Client: Which surface of the target does this binder cover? The target is a carboxypeptidase regulatory-like domain-containing protein from Calycomorphotria hydatis.

Target sequence: MSRIFALLLLCGTLLSAGCSPKSDGPQRYSLSGVVTYNGQPVEYGQVMLSPDRDKGNSGPASVARIQNGEYETFPGKGVVGGAFKVTITSDNPQNEYSDPIFPPYKTTVELPHEATTHDFVVPVK

Starting binder: DLEEEVLEVLEEIMSPEELEEMMAIIRRAYREVAESGGSEEERRREMVERLYREFRRHFKDVDEEELEARFRFFIHMLFYLA

Predicted structure:
């Protein structure tokens, strides 16, 4: 009785996943942390996080501001968790919109399905 | 190819149709600014101001602080192509 019922539940779940496994609008979790470059906090910049669709992840992208080396996703605009592609940009405090401190930096991260912190280190070239 | 990488990233903050529409506005603004003369810095500033007005119109439901973050990201990626 219970084994057959459990198998039917699994089959139902698998059938849903097989038809179109996109989530029903998963919860978005706050993400925050520190960004450093050349051993120093990135004073101003942006962190763009997008689900890594090449790894089967989906959902909305998030853009966070870096201020005084710290970033946090905007309220209600966090991440869904899973595999992410990240692009980090820098502002130059002396030249608005030009001469960034470093060129756009791309990396990847695996994020939990909960509010969390993650620090990024932009490599010096 | 760098252009493809940047466009792929930008498509995460706007749909391909929205991005094409924005790019058309950019191309027109670039021609008009180039014809106006002025220094490279003056032309860049004028271009950024025009782009910000169009960007704000497109993302009117976004709080100003988030809008600015999206716009600065967009500008940095766009000028990286240039």
């Amino acid at each position: 009785m219970s084994r057959i019922f459990a198998l039917l539940l699994l089959c139902g779940t698998l059938l849903s996943a097989g038809c179109s496994p996109k989530s029903d609008g998963p919860q978005r979790y706050s993400l925050s942390g520190v960004v450093t470059y050349n051993g120093q906090p990135v004073e101003y910049g942006q962190v763009m996080l997008s689900p890594d669709r090449d790894k089967g992840n989906s959902g909305p992208a998030s853009v966070a501001r870096i201020q005084n080396g710290e970033y946090e996703t905007f309220p209600g605009k966090g991440v869904v968790g899973g595999a992410f592609k990240v692009t980090i940009t820098s502002d130059n405090p002396q030249n608005e919109y030009s001469d960034p401190i470093f060129p756009p930096y791309k990396t990847t991260v695996e994020l939990p399905h909960e509010a969390t912190t993650h620090d990024f280190v932009v490599p010096v070239k | 190819d760098l252009e493809e990488e940047v466009l792929e990233v930008l498509e995460e903050i706007m749909s391909p149709e929205e991005l094409e529409e924005m790019m058309a506005i950019i191309r027109r603004a670039y021609r008009e600014v180039a014809e106006s003369g002025g220094s490279e810095e003056e032309r860049r500033r004028e271009m950024v101001e025009r782009l910000y007005r169009e960007f704000r119109r497109h993302f009117k439901d976004v709080d100003e602080e988030e809008l600015e973050a999206r716009f600065r990201f967009f500008i940095h990626m766009l000028f990286y192509l240039a």

Consultant: It covers a face of strands bearing the target's Gln46, Met48, Thr87, Thr89 and Asp91, bordered by loops carrying Phe74, Lys77 and the stretch from Asn95 to Pro104. The binder's fourth helix lies across it, flanked by the first and third. All structures here are computed, and each effect comes from a model's assessment of the interface, not from measurement.

Client: Take the starting binder as the reference, with every swap made in the binder. What does Arg31Ala do?

Consultant: It is predicted to bind about as well. Position 31, in the second helix, has no lasting contact with the target as arginine or alanine. We keep the reference.

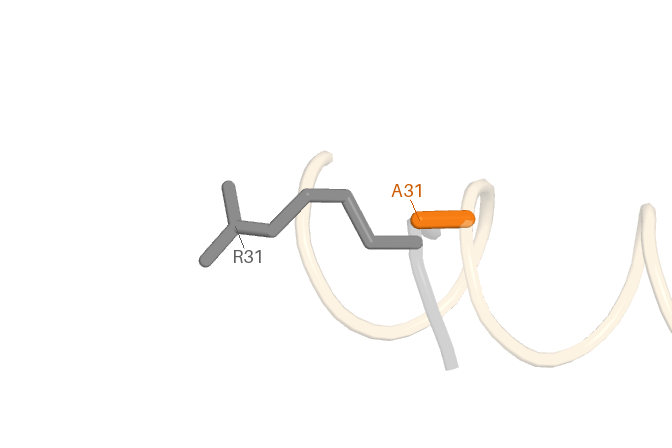
Arg31Ala, with no target residue near enough to draw; close-ups show the old side chain in gray, the new in orange and target residues in blue. Each close-up shows one of several predicted models, with close polar atoms joined by dashes; some don't hold up in repeat predictions, and the text doesn't count them.

Client: And Tyr80Ser, near the end of the fourth helix?

Consultant: Predicted binding is essentially unchanged, so the swap is left out. Tyrosine rests against the target's Pro103 and Pro104, while serine reaches only Pro104. Aromatic rings often pair well with prolines, but this one seems dispensable.

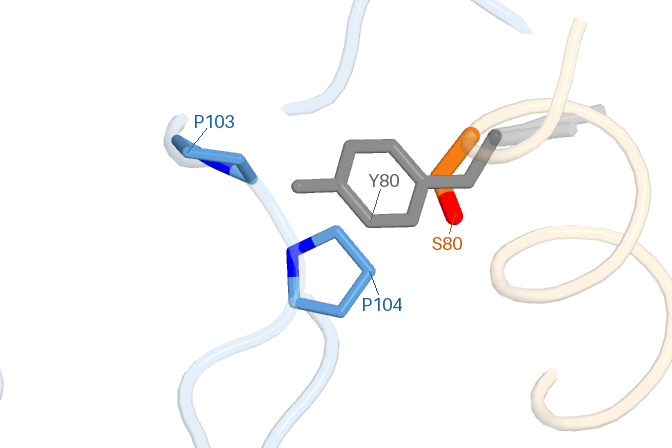
Tyr80Ser beside the target's Pro103 and Pro104.

Client: What about Arg44Thr, in the third helix?

Consultant: This variant is an equally good predicted binder, and the reference stays. Arginine leans on the target's Ser98, whereas the shorter threonine has no steady partner. The binder's Phe71 and Arg72 also let go of the target's Tyr97, apparently at little cost.

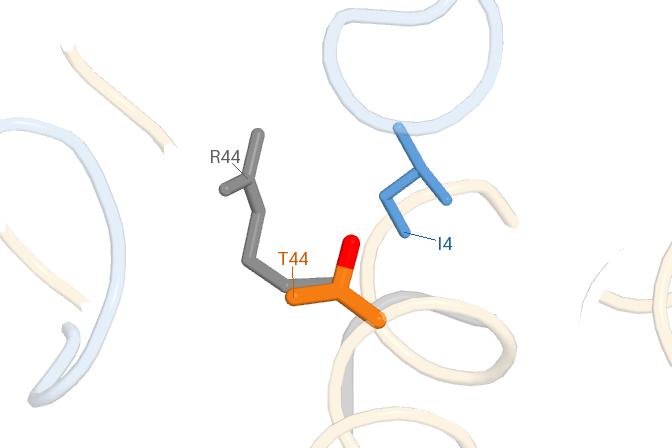
Arg44Thr, with the old binder overlaid on the new pose and the target's Ile4 drawn.

Client: How does Phe71Asn+His76Tyr fare?

Consultant: It is predicted to bind worse. In the fourth helix, Asn71 gives up phenylalanine's contact with the target's Tyr97. His76 hydrogen-bonds to the target's Asp91 and Ser90 backbone; tyrosine trades those bonds for one to the Phe102 backbone and spreads toward the nearby prolines. The binder shifts, perhaps to fit the larger ring, though either swap could be responsible.

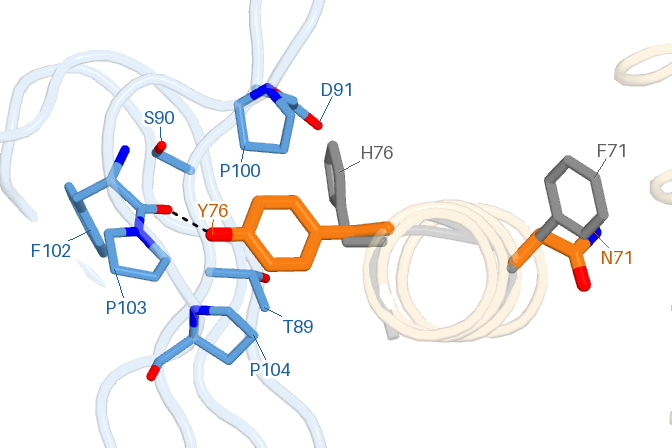
Phe71Asn+His76Tyr with the target's Thr89, Ser90, Asp91, Pro100 and Phe102 to Pro104.

Client: What happens with Glu68Gln+His76Asn?

Consultant: The pair is predicted to bind much like the reference and is not adopted. Gln68 loses glutamate's salt bridge to the target's Arg65 and only grazes it. Asn76, whose amide can both donate and accept hydrogen bonds, keeps histidine's bonds and adds one to the target's Gln46. A loss and a gain may cancel, or both may be minor.

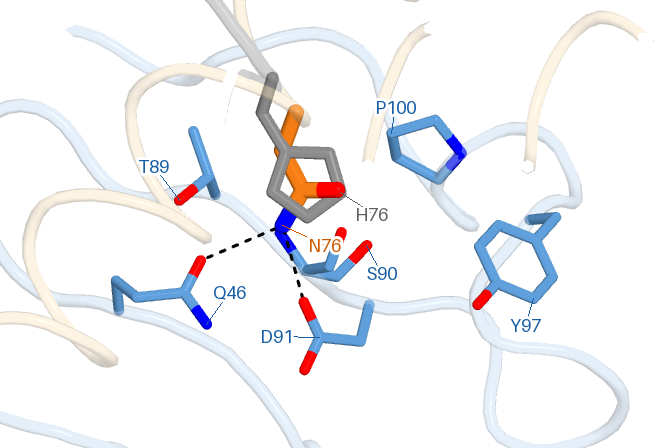
His76Asn among the target's Gln46, Thr89, Ser90, Asp91, Tyr97 and Pro100.

Client: And Ile75Phe, also in the fourth helix?

Consultant: It makes no real difference to predicted binding, so isoleucine stays. Both side chains lie against the target's Tyr97, suggesting that either hydrophobic shape serves.

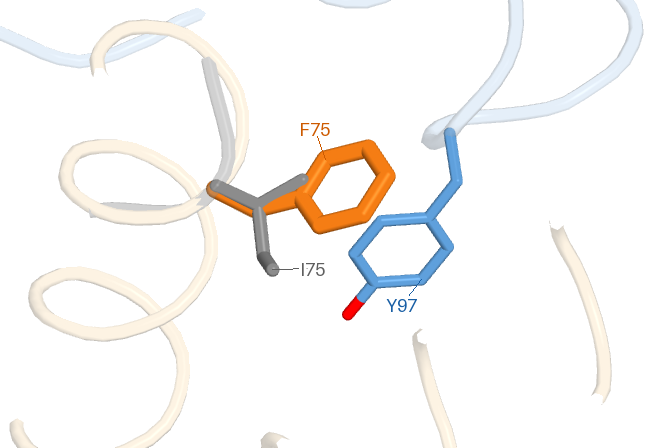
Ile75Phe next to the target's Tyr97.

Client: What about Ile75Arg?

Consultant: That is a poorer predicted binder. Arginine leaves the target's Tyr97 to form a salt bridge with Asp91 and a hydrogen bond to the Glu96 backbone, and the binder moves. The binder's Arg72 already pairs with Asp91 in the reference, so another positive charge may disturb that arrangement more than it adds.

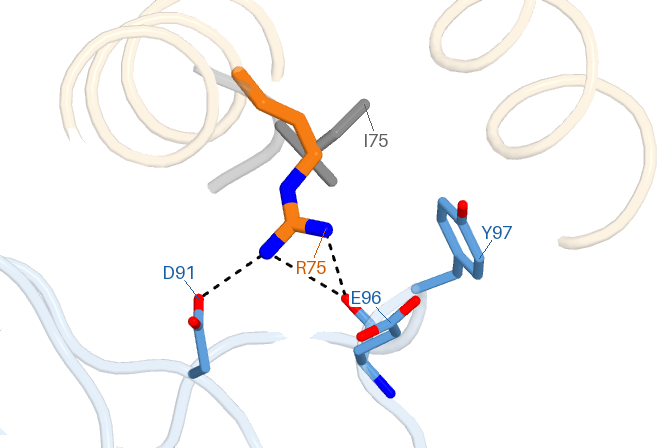
Ile75Arg with the target's Asp91, Glu96 and Tyr97.

Client: What comes of Glu66Gln+Arg72Ile?

Consultant: It is predicted to bind far worse, and the model cannot place it reliably, so its contacts are unknown. In the reference, Glu66 forms a salt bridge with the target's Lys77, and Arg72 with Asp91 and Glu96. Removing both charges from the fourth helix plausibly unmoors it, but their shares cannot be separated.

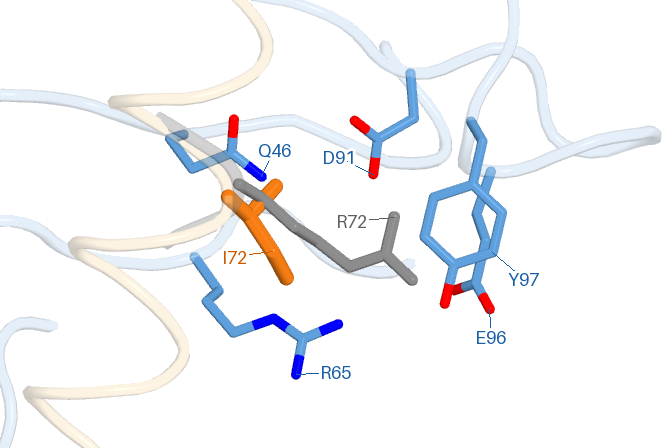
Arg72Ile with the target's Gln46, Arg65, Asp91, Glu96 and Tyr97.

Client: And Glu41Val, in the third helix?

Consultant: This one is predicted to bind better and becomes the reference. Glutamate has no steady contact, and valine merely brushes the target's Asn95, but the surroundings change. The binder's Arg44 and Arg45 now meet the target's Tyr97 while Phe71, Arg72 and Ile75 release it, and Arg44 gains a salt bridge to the target's Asp99. Removing a negative charge may let this acidic loop settle against the third helix.

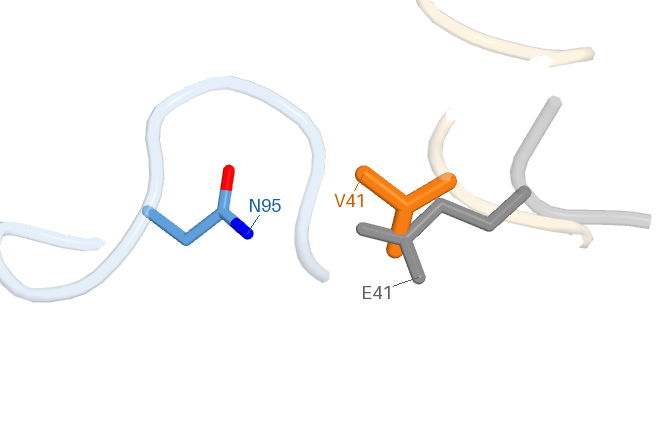
Glu41Val near the target's Asn95.

Client: On that background, what does Arg53Pro+His76Asn do?

Consultant: It is a better predicted binder, and both swaps carry forward into a new reference. The binder's position 53, in the third helix, has no steady target contact before or after. Asn76 keeps the hydrogen bonds to the target's Asp91 and Ser90 backbone, adds Gln46 and touches Pro100. The binder's Val9 and Ile13 also reach the target's Thr87 and Met48, respectively. Asparagine's fit is an appealing explanation, but it gave no net gain alongside Glu68Gln, and proline could act by reshaping the helix. Neither can take sole credit.

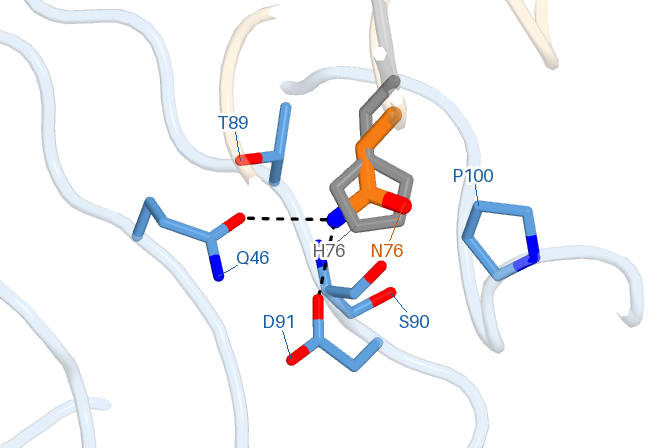
His76Asn with the target's Gln46, Thr89, Ser90, Asp91 and Pro100.

Client: How about Glu5Gln+Arg72His?

Consultant: The variant is a much poorer predicted binder. Position 5, in the first helix, only skims the target's Lys106 either way. His72 still touches the target's Gln46 but lacks arginine's salt bridge to Asp91 and hydrogen bond to the Glu96 backbone. Histidine is shorter and mostly uncharged, making it the likelier cause, though it is not tested alone.

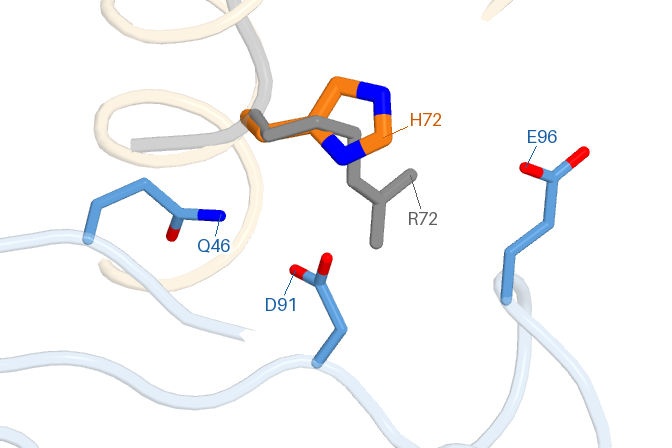
Arg72His facing the target's Gln46, Asp91 and Glu96.

Client: And Arg72Lys?

Consultant: It is predicted to bind on a par with the reference, which keeps arginine. Lysine retains the contact with the target's Gln46 and forms salt bridges with Asp91 and Glu96. Taken with the isoleucine and histidine variants, this suggests that a long, positive side chain is what counts.

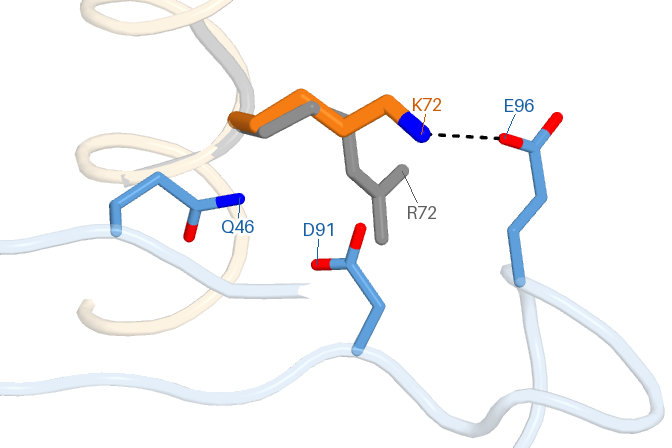
Arg72Lys facing the target's Gln46, Asp91 and Glu96.

Client: What does Tyr80Leu do?

Consultant: Predicted binding holds level, and tyrosine stays. Like serine, leucine keeps the target's Pro104 and loses Pro103, so this edge of the interface appears tolerant.

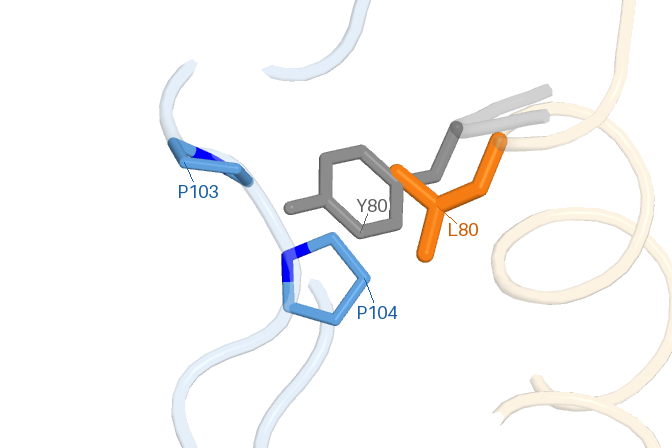
Tyr80Leu beside the target's Pro103 and Pro104.

Client: What about Val62Tyr, in the loop before the fourth helix?

Consultant: It is predicted to bind much worse. Valine lightly touches the target's Lys77, and tyrosine finds no stable partner. Farther away, the binder's Val9 loses the target's Thr87, and its Glu12 loses Met48 and Ser50. The local contacts do not explain so large a drop; the bulky ring may upset how the binder's helices sit together.

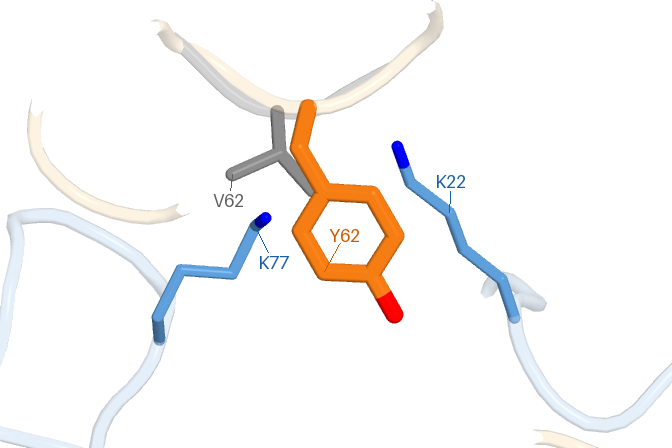
Val62Tyr with the target's Lys22 and Lys77.

Client: And Val41Ile?

Consultant: Isoleucine makes it a poorer predicted binder. In the current reference, Val41 sits against the target's Tyr97; isoleucine keeps that contact and adds Ser98. Meanwhile the binder's Glu12 slips off the target's Met48, and its Glu66 fits less closely against Lys77. Even slightly more bulk may nudge the binder out of its preferred seat.

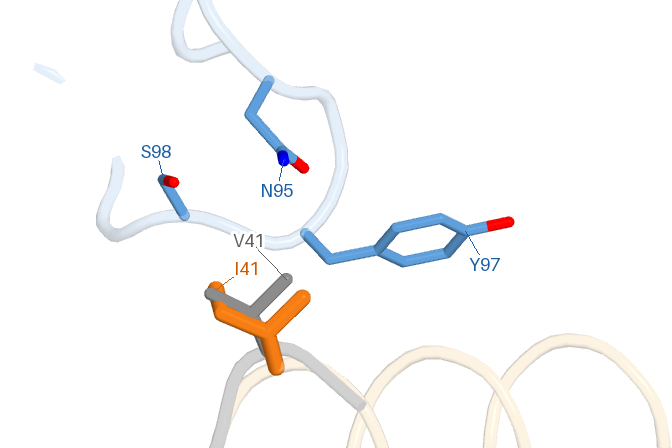
Val41Ile with the target's Asn95, Tyr97 and Ser98.

Client: How does Phe73Thr+Tyr80Ile come out?

Consultant: It is predicted to bind far worse. Phe73, in the middle of the interface, covers the target's Gln46, Met48, Thr87 and Thr89, while threonine reaches only Met48. The binder's Val9, Glu12 and Ile13 also lose contacts on these strands. Ile80 keeps both of tyrosine's proline contacts, and that position tolerates other swaps, so losing the ring at 73 is the probable cause.

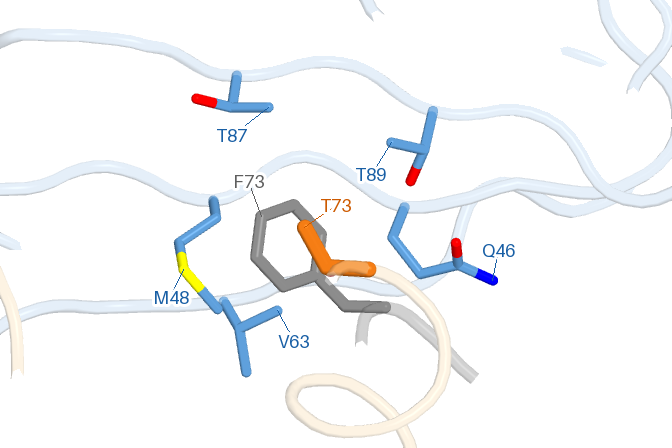
Phe73Thr over the target's Gln46, Met48, Val63, Thr87 and Thr89.

Client: And Glu12Tyr+Glu65Tyr?

Consultant: This is a far poorer predicted binder. In the first helix, Tyr12 touches the target's Ser50, Arg53 and Ala61, but loses glutamate's Met48 contact and salt bridge to Arg53. In the fourth, Tyr65 loses the salt bridge to the target's Arg65 and hardly reaches it or Phe74. Neutral rings seem poor substitutes for acids facing these arginines, though the pair does not show which loss matters more.

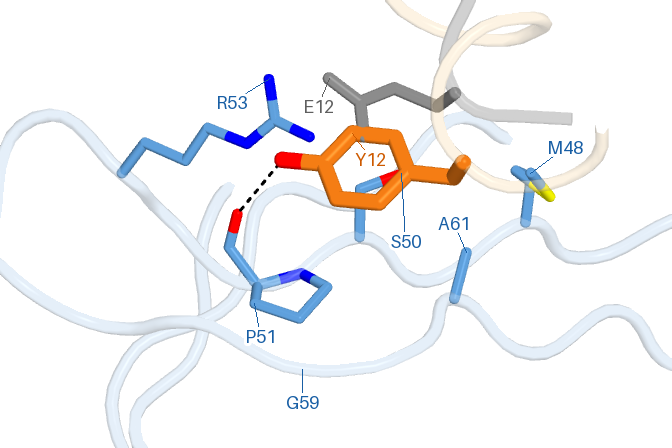
Glu12Tyr with the target's Met48, Ser50, Pro51, Arg53, Gly59 and Ala61.

Client: Which design is best overall?

Consultant: The one carrying Glu41Val+Arg53Pro+His76Asn. It is predicted to bind far better than the starting binder, and its interface is modelled with confidence.

Final binder: DLEEEVLEVLEEIMSPEELEEMMAIIRRAYREVAESGGSEVERRREMVERLYPEFRRHFKDVDEEELEARFRFFINMLFYLA

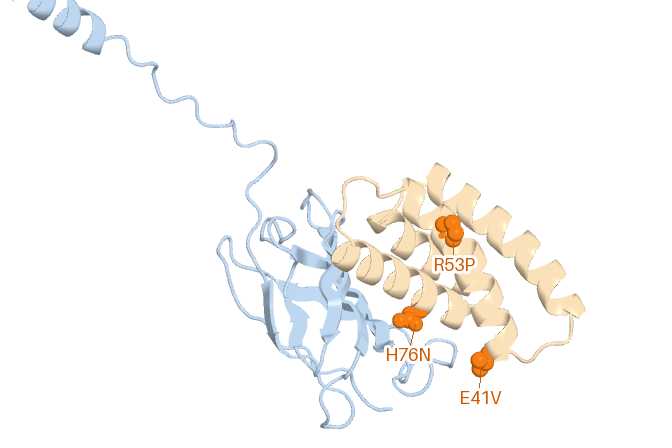
The whole final complex, with the target pale blue, the binder pale orange and side chains that differ from the start as orange spheres.

Client: So what does this target want from a binder?

Consultant: The predictions favor a hydrophobic center ringed by matched charges. The center is a large ring at binder position 73, over the target's Met48, Thr87 and Thr89, with Val9, Ile13 and Met77 of the binder alongside. Position 72 appears to need arginine or lysine for the target's Asp91 and Glu96, and position 76 suits a compact hydrogen-bonding residue such as asparagine. Binder glutamates at 12, 65 and 66 answer the target's Arg53, Arg65 and Lys77. Much of this rests on paired swaps, so individual contributions remain uncertain.

By the target's Tyr97 loop, the predictions prefer valine at binder position 41 to glutamate or isoleucine, while positions 31 and 80 look forgiving. They argue against arginine at 75, tyrosine at 62 and, more tentatively, tyrosine at 76, a small residue at 73 or removing the charges that pair with the target.